Shaping a minibinder against a Paenibacillus DUF2508 protein

The target is a DUF2508 domain-containing protein from Paenibacillus, or possibly one domain of it. The site is mostly helical, mixing aromatic and aliphatic side chains with charged ones.

Target sequence: MKLWKWEIGSKKERLQREAVEQDRLLLVEEIRKAHMEWEVAQRRFDYVVEKEQIDYAIFALEAAEKRFEMLLKQAKNLNISAKEVCAARSMEVSS

The starting minibinder, 89 residues long: EEEEEEEDEEEIEAEIVALKGKIKELIYKLEAMYYKYLYGILAVFDEDDEDSDETNEIIEELEEEIEEIKKEKRKFLRKYYELKKKLDR

Predicted structure:
């Protein structure tokens, strides 16, 4: 009886910690992707020539910056540091 | 008359290049400040409750500086957009 309850409680706590850790890893990956998309928008801005494309390039640049900012504020609320972002990305960049 | 139009276009193109340079410089500043915001400030939060008021002031100062840089970048982007449209007339 006690061993059964201990084992069930321990497994539930481990599954909960794993779910929280997955949510943090997903946010860190979203931050990296948002930064990369901001870089893409910067390059698009560098190459734009036609006037209709200028509108799009500027909107895309500002939208990508805003998304990056919003994700950083989410990381702040979850107490995710830049060290976690850099370290996790370095270990997973090869994938 | 053709010479005058070419001189105006050269001046506008030179201003566009200068504006693009200023915009890119501001974007580099924003990237550095956003990572300073995340990297340095959040690491301090993990250590001590006694530092939370100082950390909140640092965060607010960074947010204000970020907003000022964003406003300046938008002003240069509007000027850049207007000048690019002049060349396409």

Two binder helices face the site. All structures and outcomes here come from computation, with nothing measured by experiment. Each variant is made from the best design so far, called the reference, and compared with it.

Q: Does I27L+F45Q compromise recognition of the target?

A: No, predicted recognition improves, and both replacements are kept. On the binder's first helix, Leu27 meets target Trp38, Gln42 and Leu61, as isoleucine did. Binder Phe45 had no steady partner, whereas Gln45 hydrogen-bonds to target Arg24 and touches Asn79. Either replacement could be responsible.

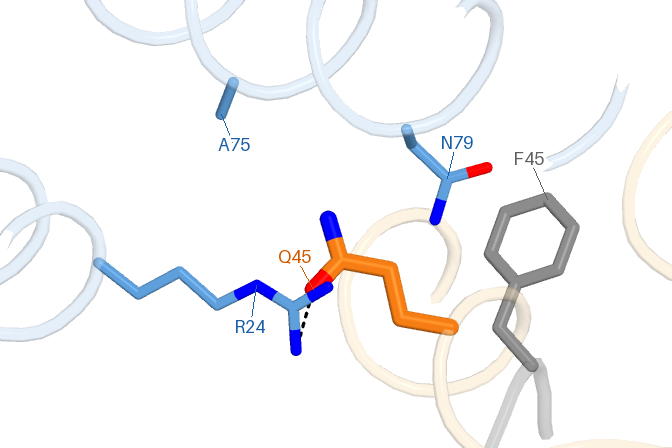
F45Q beside target Arg24, Ala75 and Asn79, with the old side chain gray, the new one orange and target residues blue. Throughout, dashed lines are the polar contacts of just the one model drawn; only those that persist from model to model count as bonds in the text.

Q: Is binding preserved, improved, or reduced following E31H+V44T?

A: Predicted binding is greatly reduced. Binder Glu31 hydrogen-bonded to target His35; histidine bonds to Gln42 instead. Binder Thr44 loses valine's contact with target Asn79, and the links to target Arg24 disappear. These losses may outweigh removing a negative charge near target Glu39.

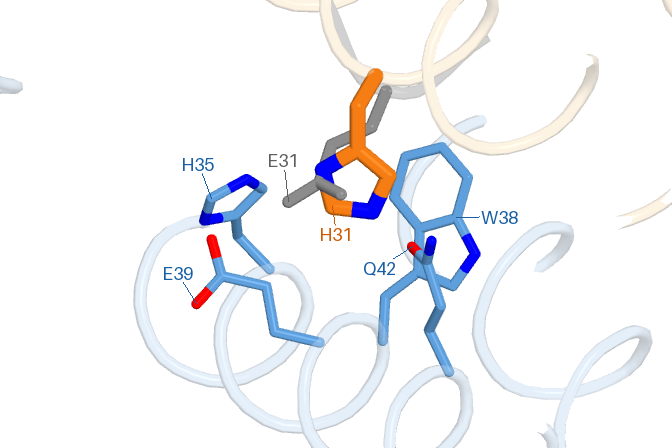
E31H with target His35, Trp38, Glu39 and Gln42.

Q: Does L77Q+Y81W weaken or strengthen the binder's grip?

A: It weakens the modelled grip. On the binder's second helix, Leu77 rested against target Phe45, Ile58 and Glu62, while polar glutamine only grazes that area. Binder Trp81 reaches target Ile54 but gives up tyrosine's hydrogen bond to Asp55.

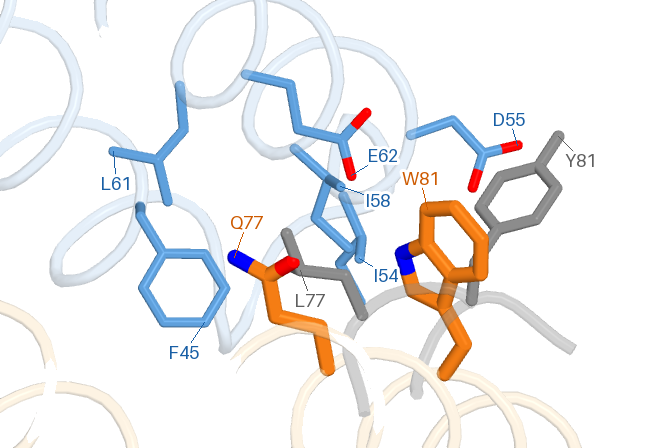
L77Q+Y81W with target Phe45, Ile54, Asp55 and Ile58.

Q: Is the I41E+Y80I variant a poorer binder than the reference?

A: Yes, it is predicted to be poorer. Binder Glu41 keeps target Lys76 but loses isoleucine's contacts with Ala75 and Asn79. Binder Ile80 retains target Phe45 and Ile58 but, unlike tyrosine, misses Ile54. Both replacements seem to thin the hydrophobic contact.

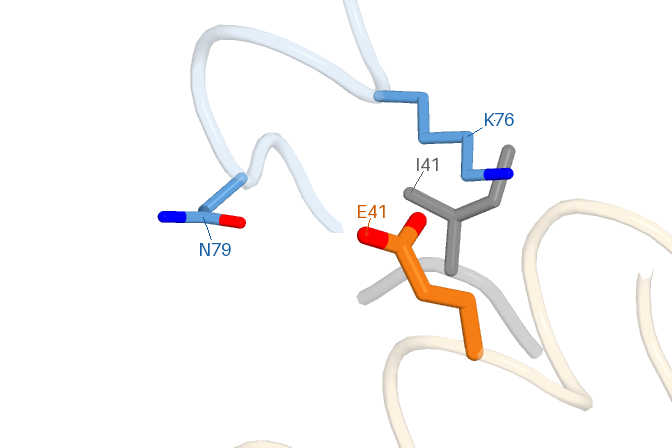
I41E with target Lys76 and Asn79.

Q: Where does I23Q+E67D stand relative to the reference?

A: Behind it in predicted binding. Binder Asp67 withdraws a like charge from target Glu69. Binder Gln23 still touches target Phe45, but binder Leu77 and Tyr80 leave that ring, suggesting that a polar amide unsettles the hydrophobic cluster.

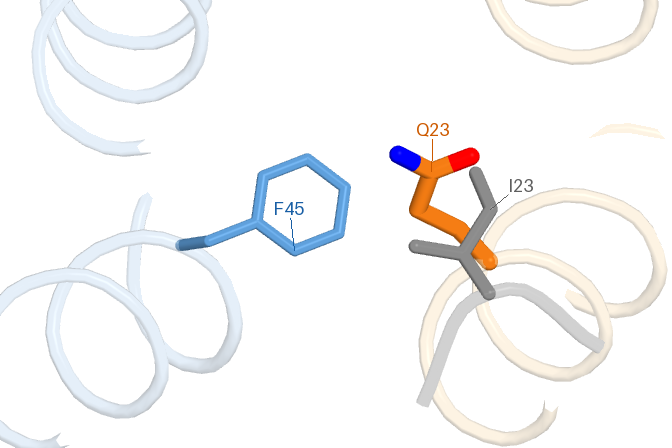
I23Q with target Phe45.

Q: Does Y37E+R74K compromise recognition?

A: Yes, predicted recognition suffers. Binder Tyr37 lay against target Leu72, which glutamate scarcely reaches. Binder position 74 only brushes target Glu62 with either side chain, so the lost ring is the likelier cause.

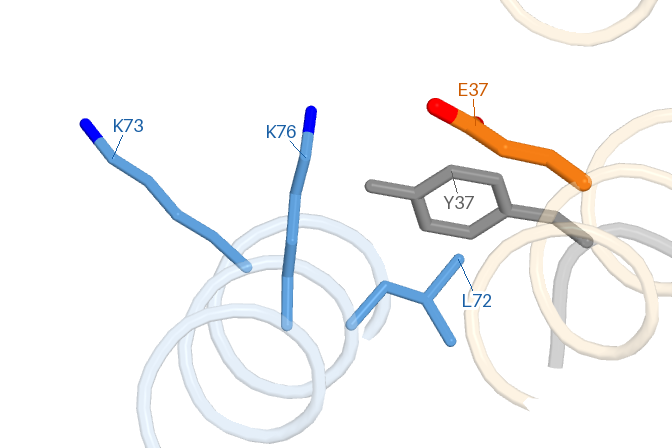
Y37E with target Leu72, Lys73 and Lys76.

Q: Is binding preserved, improved, or reduced following K20V+Q45T?

A: Computed binding falls sharply, and the binder shifts on the target. Binder Lys20 hydrogen-bonded to the backbone of target Phe45, Asp46 and Val48; valine offers only nonpolar contact with Phe45 and Ile54. Binder Thr45 keeps target Asn79 but loses Arg24. The first helix thus appears to lose two widely spaced polar anchors.

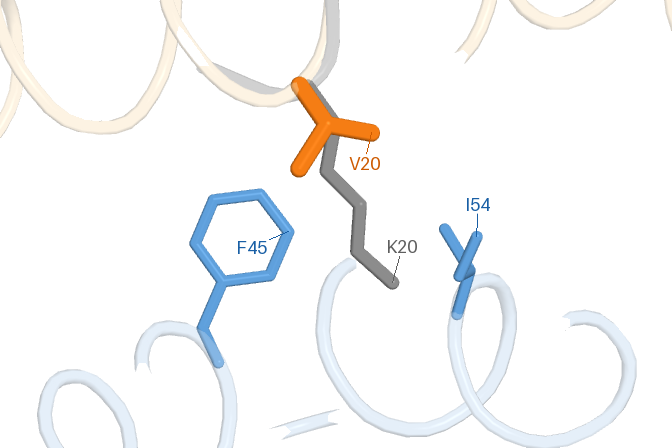
K20V with target Phe45 and Ile54.

Q: Does Y34F weaken or strengthen the grip?

A: Neither: the predicted grip is essentially unchanged, and tyrosine stays. Binder Phe34 keeps target Trp38, Phe68, Glu69 and Leu72 as neighbours and adds Glu65, so the hydroxyl seems dispensable.

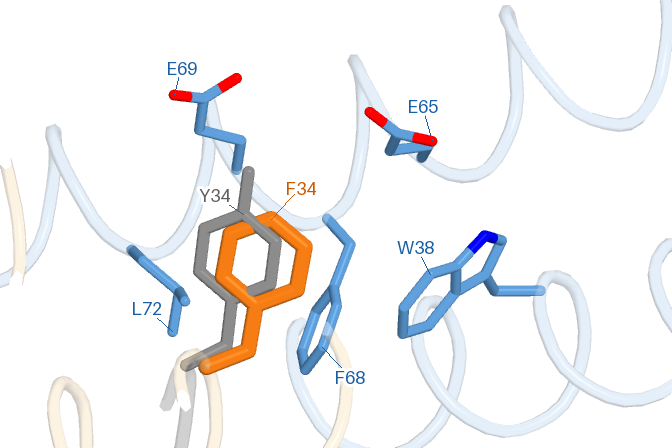
Y34F with target Trp38, Glu65, Phe68, Glu69 and Leu72.

Q: Is K24R+L27T a poorer binder than the reference?

A: Yes, it is predicted to be far poorer. Binder Arg24 preserves the salt bridge to target Asp46, and binder Thr27 keeps leucine's three partners, so their contacts alone do not explain the drop. A small polar residue may sit badly against target Trp38 and Leu61; binder Lys20 also lets go of target Asp46.

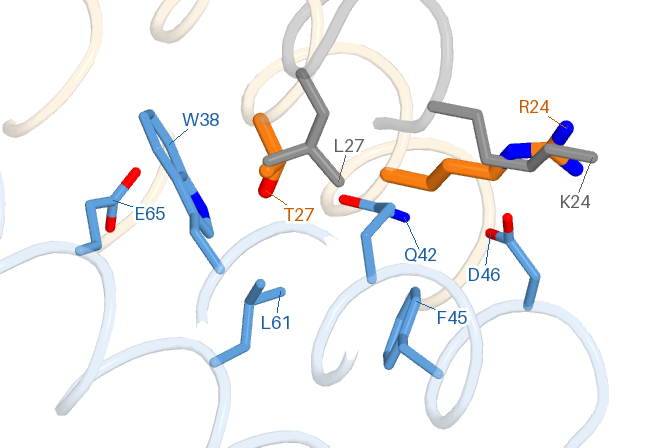
K24R+L27T with target Trp38, Gln42, Phe45, Asp46 and Leu61.

Q: Where does L38V+R74K stand relative to the reference?

A: Far behind in predicted binding. Binder Leu38 spanned target Ile31 and Leu72; the shorter valine touches Ala82 instead, and binder Tyr35 loses its hydrogen bond to target His35. Binder position 74 again only skims target Glu62, which points toward lost reach at position 38.

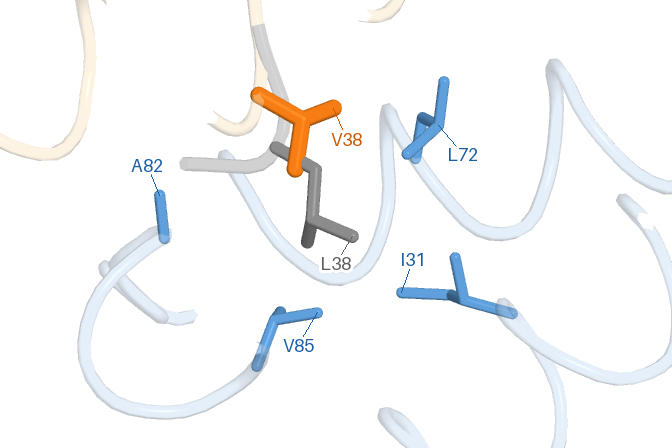
L38V with target Ile31, Leu72, Ala82 and Val85.

Q: Does Y34N+Y81M compromise recognition?

A: Yes, modelled recognition is compromised. Binder Asn34 holds target Phe68 and Leu72 but, lacking the ring, loses Trp38 and Glu69. Binder Met81 keeps target Ile58 without the hydrogen bond to Asp55. Either loss could matter.

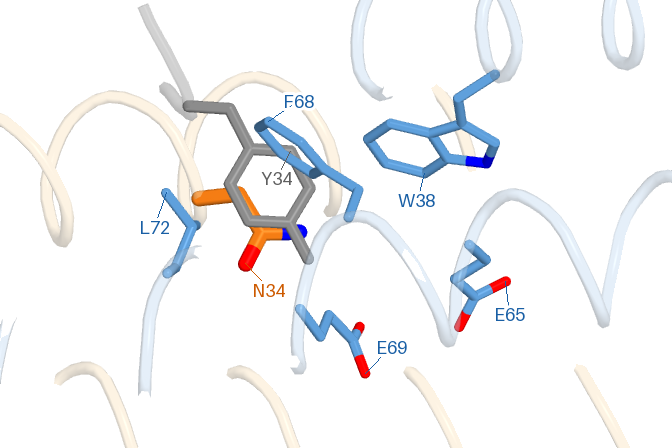
Y34N with target Trp38, Phe68, Glu69 and Leu72.

Q: Is binding preserved, improved, or reduced following L38W?

A: Predicted binding improves, and this variant becomes the reference. The binder's new tryptophan retains target Ile31 and Leu72 and adds Ala75 and Val85, while binder Leu42 gains target Ile80, Ser81 and Val85. The large indole probably fills this hydrophobic patch better than leucine or valine, although binder Ile41 gives up some contact.

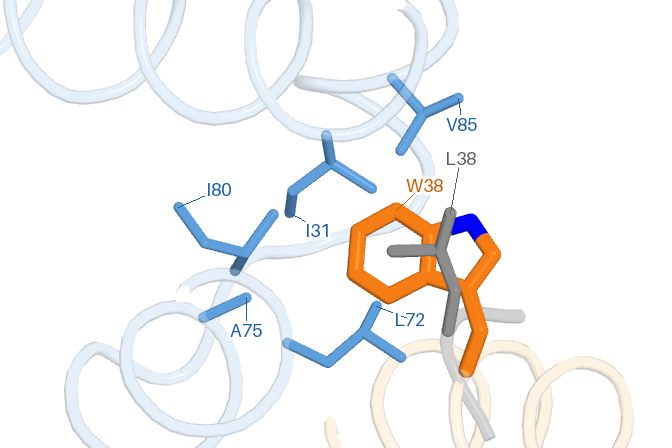
L38W with target Ile31, Leu72, Ala75, Ile80 and Val85.

Q: Does L27V weaken or strengthen the grip?

A: It weakens the predicted grip. Binder Val27 still meets target Trp38 and Gln42 but falls short of Leu61. Together with the threonine variant, this suggests that the position needs both length and nonpolar character.

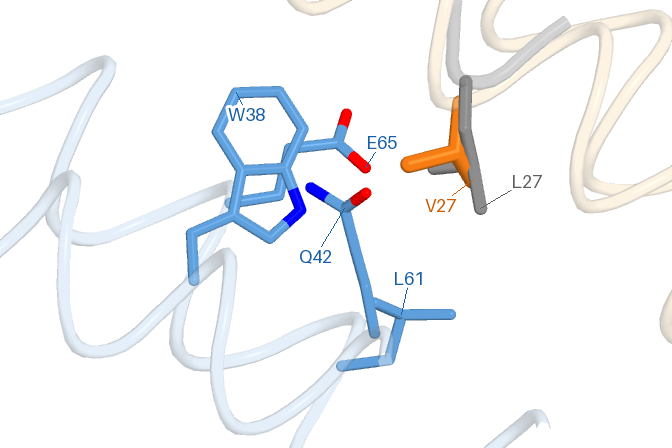
L27V with target Trp38, Gln42 and Leu61.

Q: Is D88Q a poorer binder than the reference?

A: No, it is predicted to be equivalent, and aspartate stays. At the end of the binder's second helix, either side chain touches target Lys51, so the charge seems to add little.

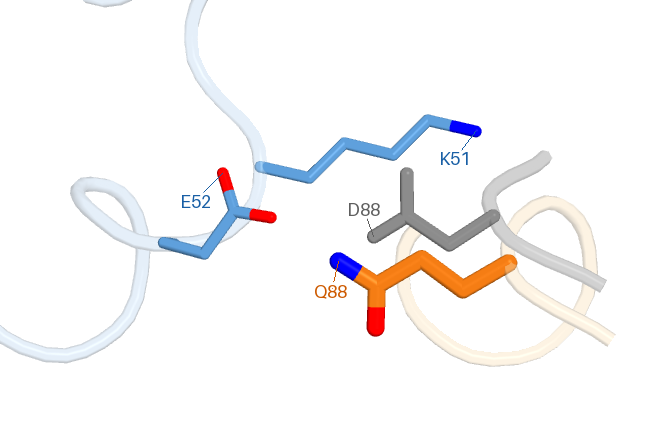
D88Q with target Lys51 and Glu52.

Q: Where does L42V+Y81Q stand relative to the reference?

A: Ahead in predicted binding, and both replacements carry forward. Binder Val42 keeps leucine's contacts with target Ile80, Ser81, Ala82 and Val85 and adds a hydrogen bond between its backbone and that of Ala82, perhaps because a smaller side chain allows a closer approach. Binder Gln81 hydrogen-bonds to target Asp55 and keeps Ile58, losing Ile54. The credit cannot be divided between them.

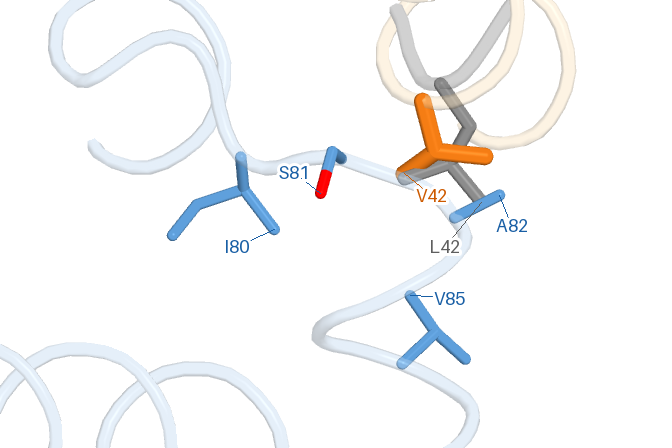
L42V with target Ile80, Ser81, Ala82 and Val85.

Q: Does E31Q+K70Q compromise recognition?

A: No, predicted recognition is about the same, and neither replacement is kept. Binder Gln31 preserves the hydrogen bonds to target His35 and Gln42 while removing a like charge near Glu39. Binder Gln70 trades lysine's salt bridge with target Glu69 for hydrogen bonds to Glu65 and Glu69.

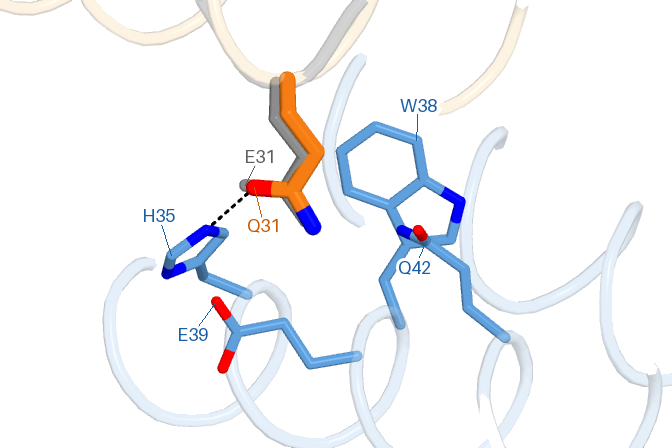
E31Q with target His35, Trp38, Glu39 and Gln42.

Q: Is binding preserved, improved, or reduced following K70Q alone?

A: Predicted binding is preserved, and lysine stays. The same exchange at target Glu65 and Glu69 appears to be an even one, which implies that E31Q also has little effect.

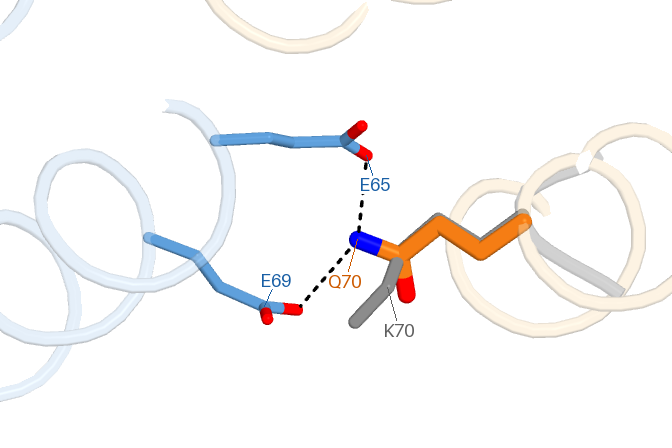
K70Q with target Glu65 and Glu69.

Q: Does Y34F+K84M weaken or strengthen the grip?

A: Neither, as modelled, so the reference stands. Binder Phe34 keeps tyrosine's partners, and binder Met84 leans on target Ile54 as lysine did, a contact that presumably needs no charge.

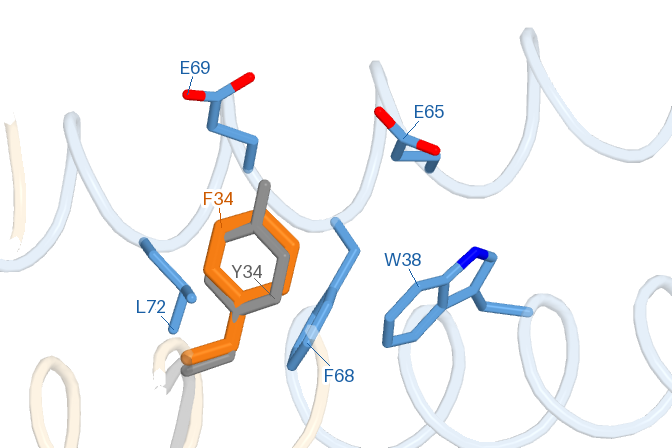
Y34F with target Trp38, Phe68, Glu69 and Leu72.

Q: Is E31Q+Y34F a poorer binder than the reference?

A: No, it is predicted to be equivalent, and it is not adopted. Binder Gln31 keeps its hydrogen bond to target His35 and switches another from Gln42 to Glu39. Binder Phe34 again preserves the ring's contacts.

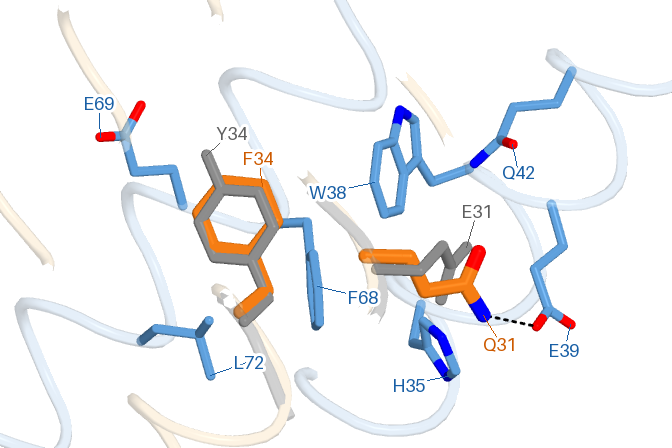
E31Q+Y34F with target His35, Trp38, Glu39, Phe68 and Leu72.

The best design overall carries I27L+L38W+L42V+F45Q+Y81Q. It is predicted to bind far better than the start, with a confidently modelled interface.

Its sequence: EEEEEEEDEEEIEAEIVALKGKIKELLYKLEAMYYKYWYGIVAVQDEDDEDSDETNEIIEELEEEIEEIKKEKRKFLRKYQELKKKLDR

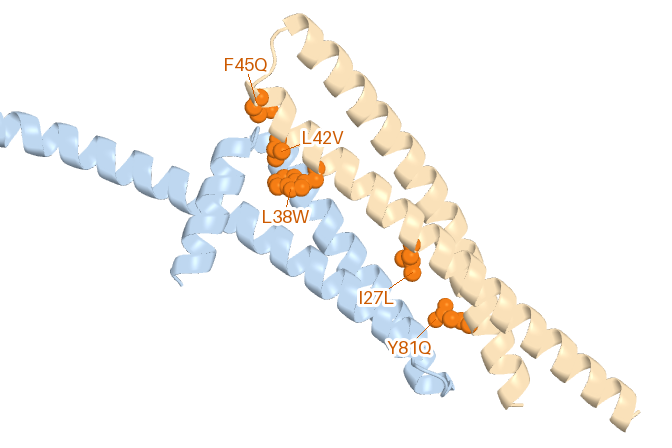
The final complex, with the target pale blue, the binder pale orange and side chains that differ from the start as orange spheres.

The predictions favor a hydrophobic face on the binder's first helix, sized to each patch: leucine at 27 to reach target Leu61, tyrosine or phenylalanine at 34 against target Trp38 and Phe68, and tryptophan at 38 among target Ile31, Leu72, Ala75 and Val85. Binder Ile23, Leu77 and Tyr80 form another cluster around target Phe45. Binder Val42 and Gln81 are favored as a pair, hydrogen-bonding to target Ala82 and Asp55 respectively.

Around these, the predictions favor polar partners: binder Lys20 and Lys24 at target Asp46, glutamate or glutamine at binder position 31 for target His35, and glutamine at 45 beside target Asn79. Charge seems optional at binder positions 31, 70, 84 and 88. The predictions argue against shortening binder residues 27 or 38, making positions 23, 37, 41 or 77 polar or charged, and removing the ring at 34, though most of these warnings rest on paired replacements.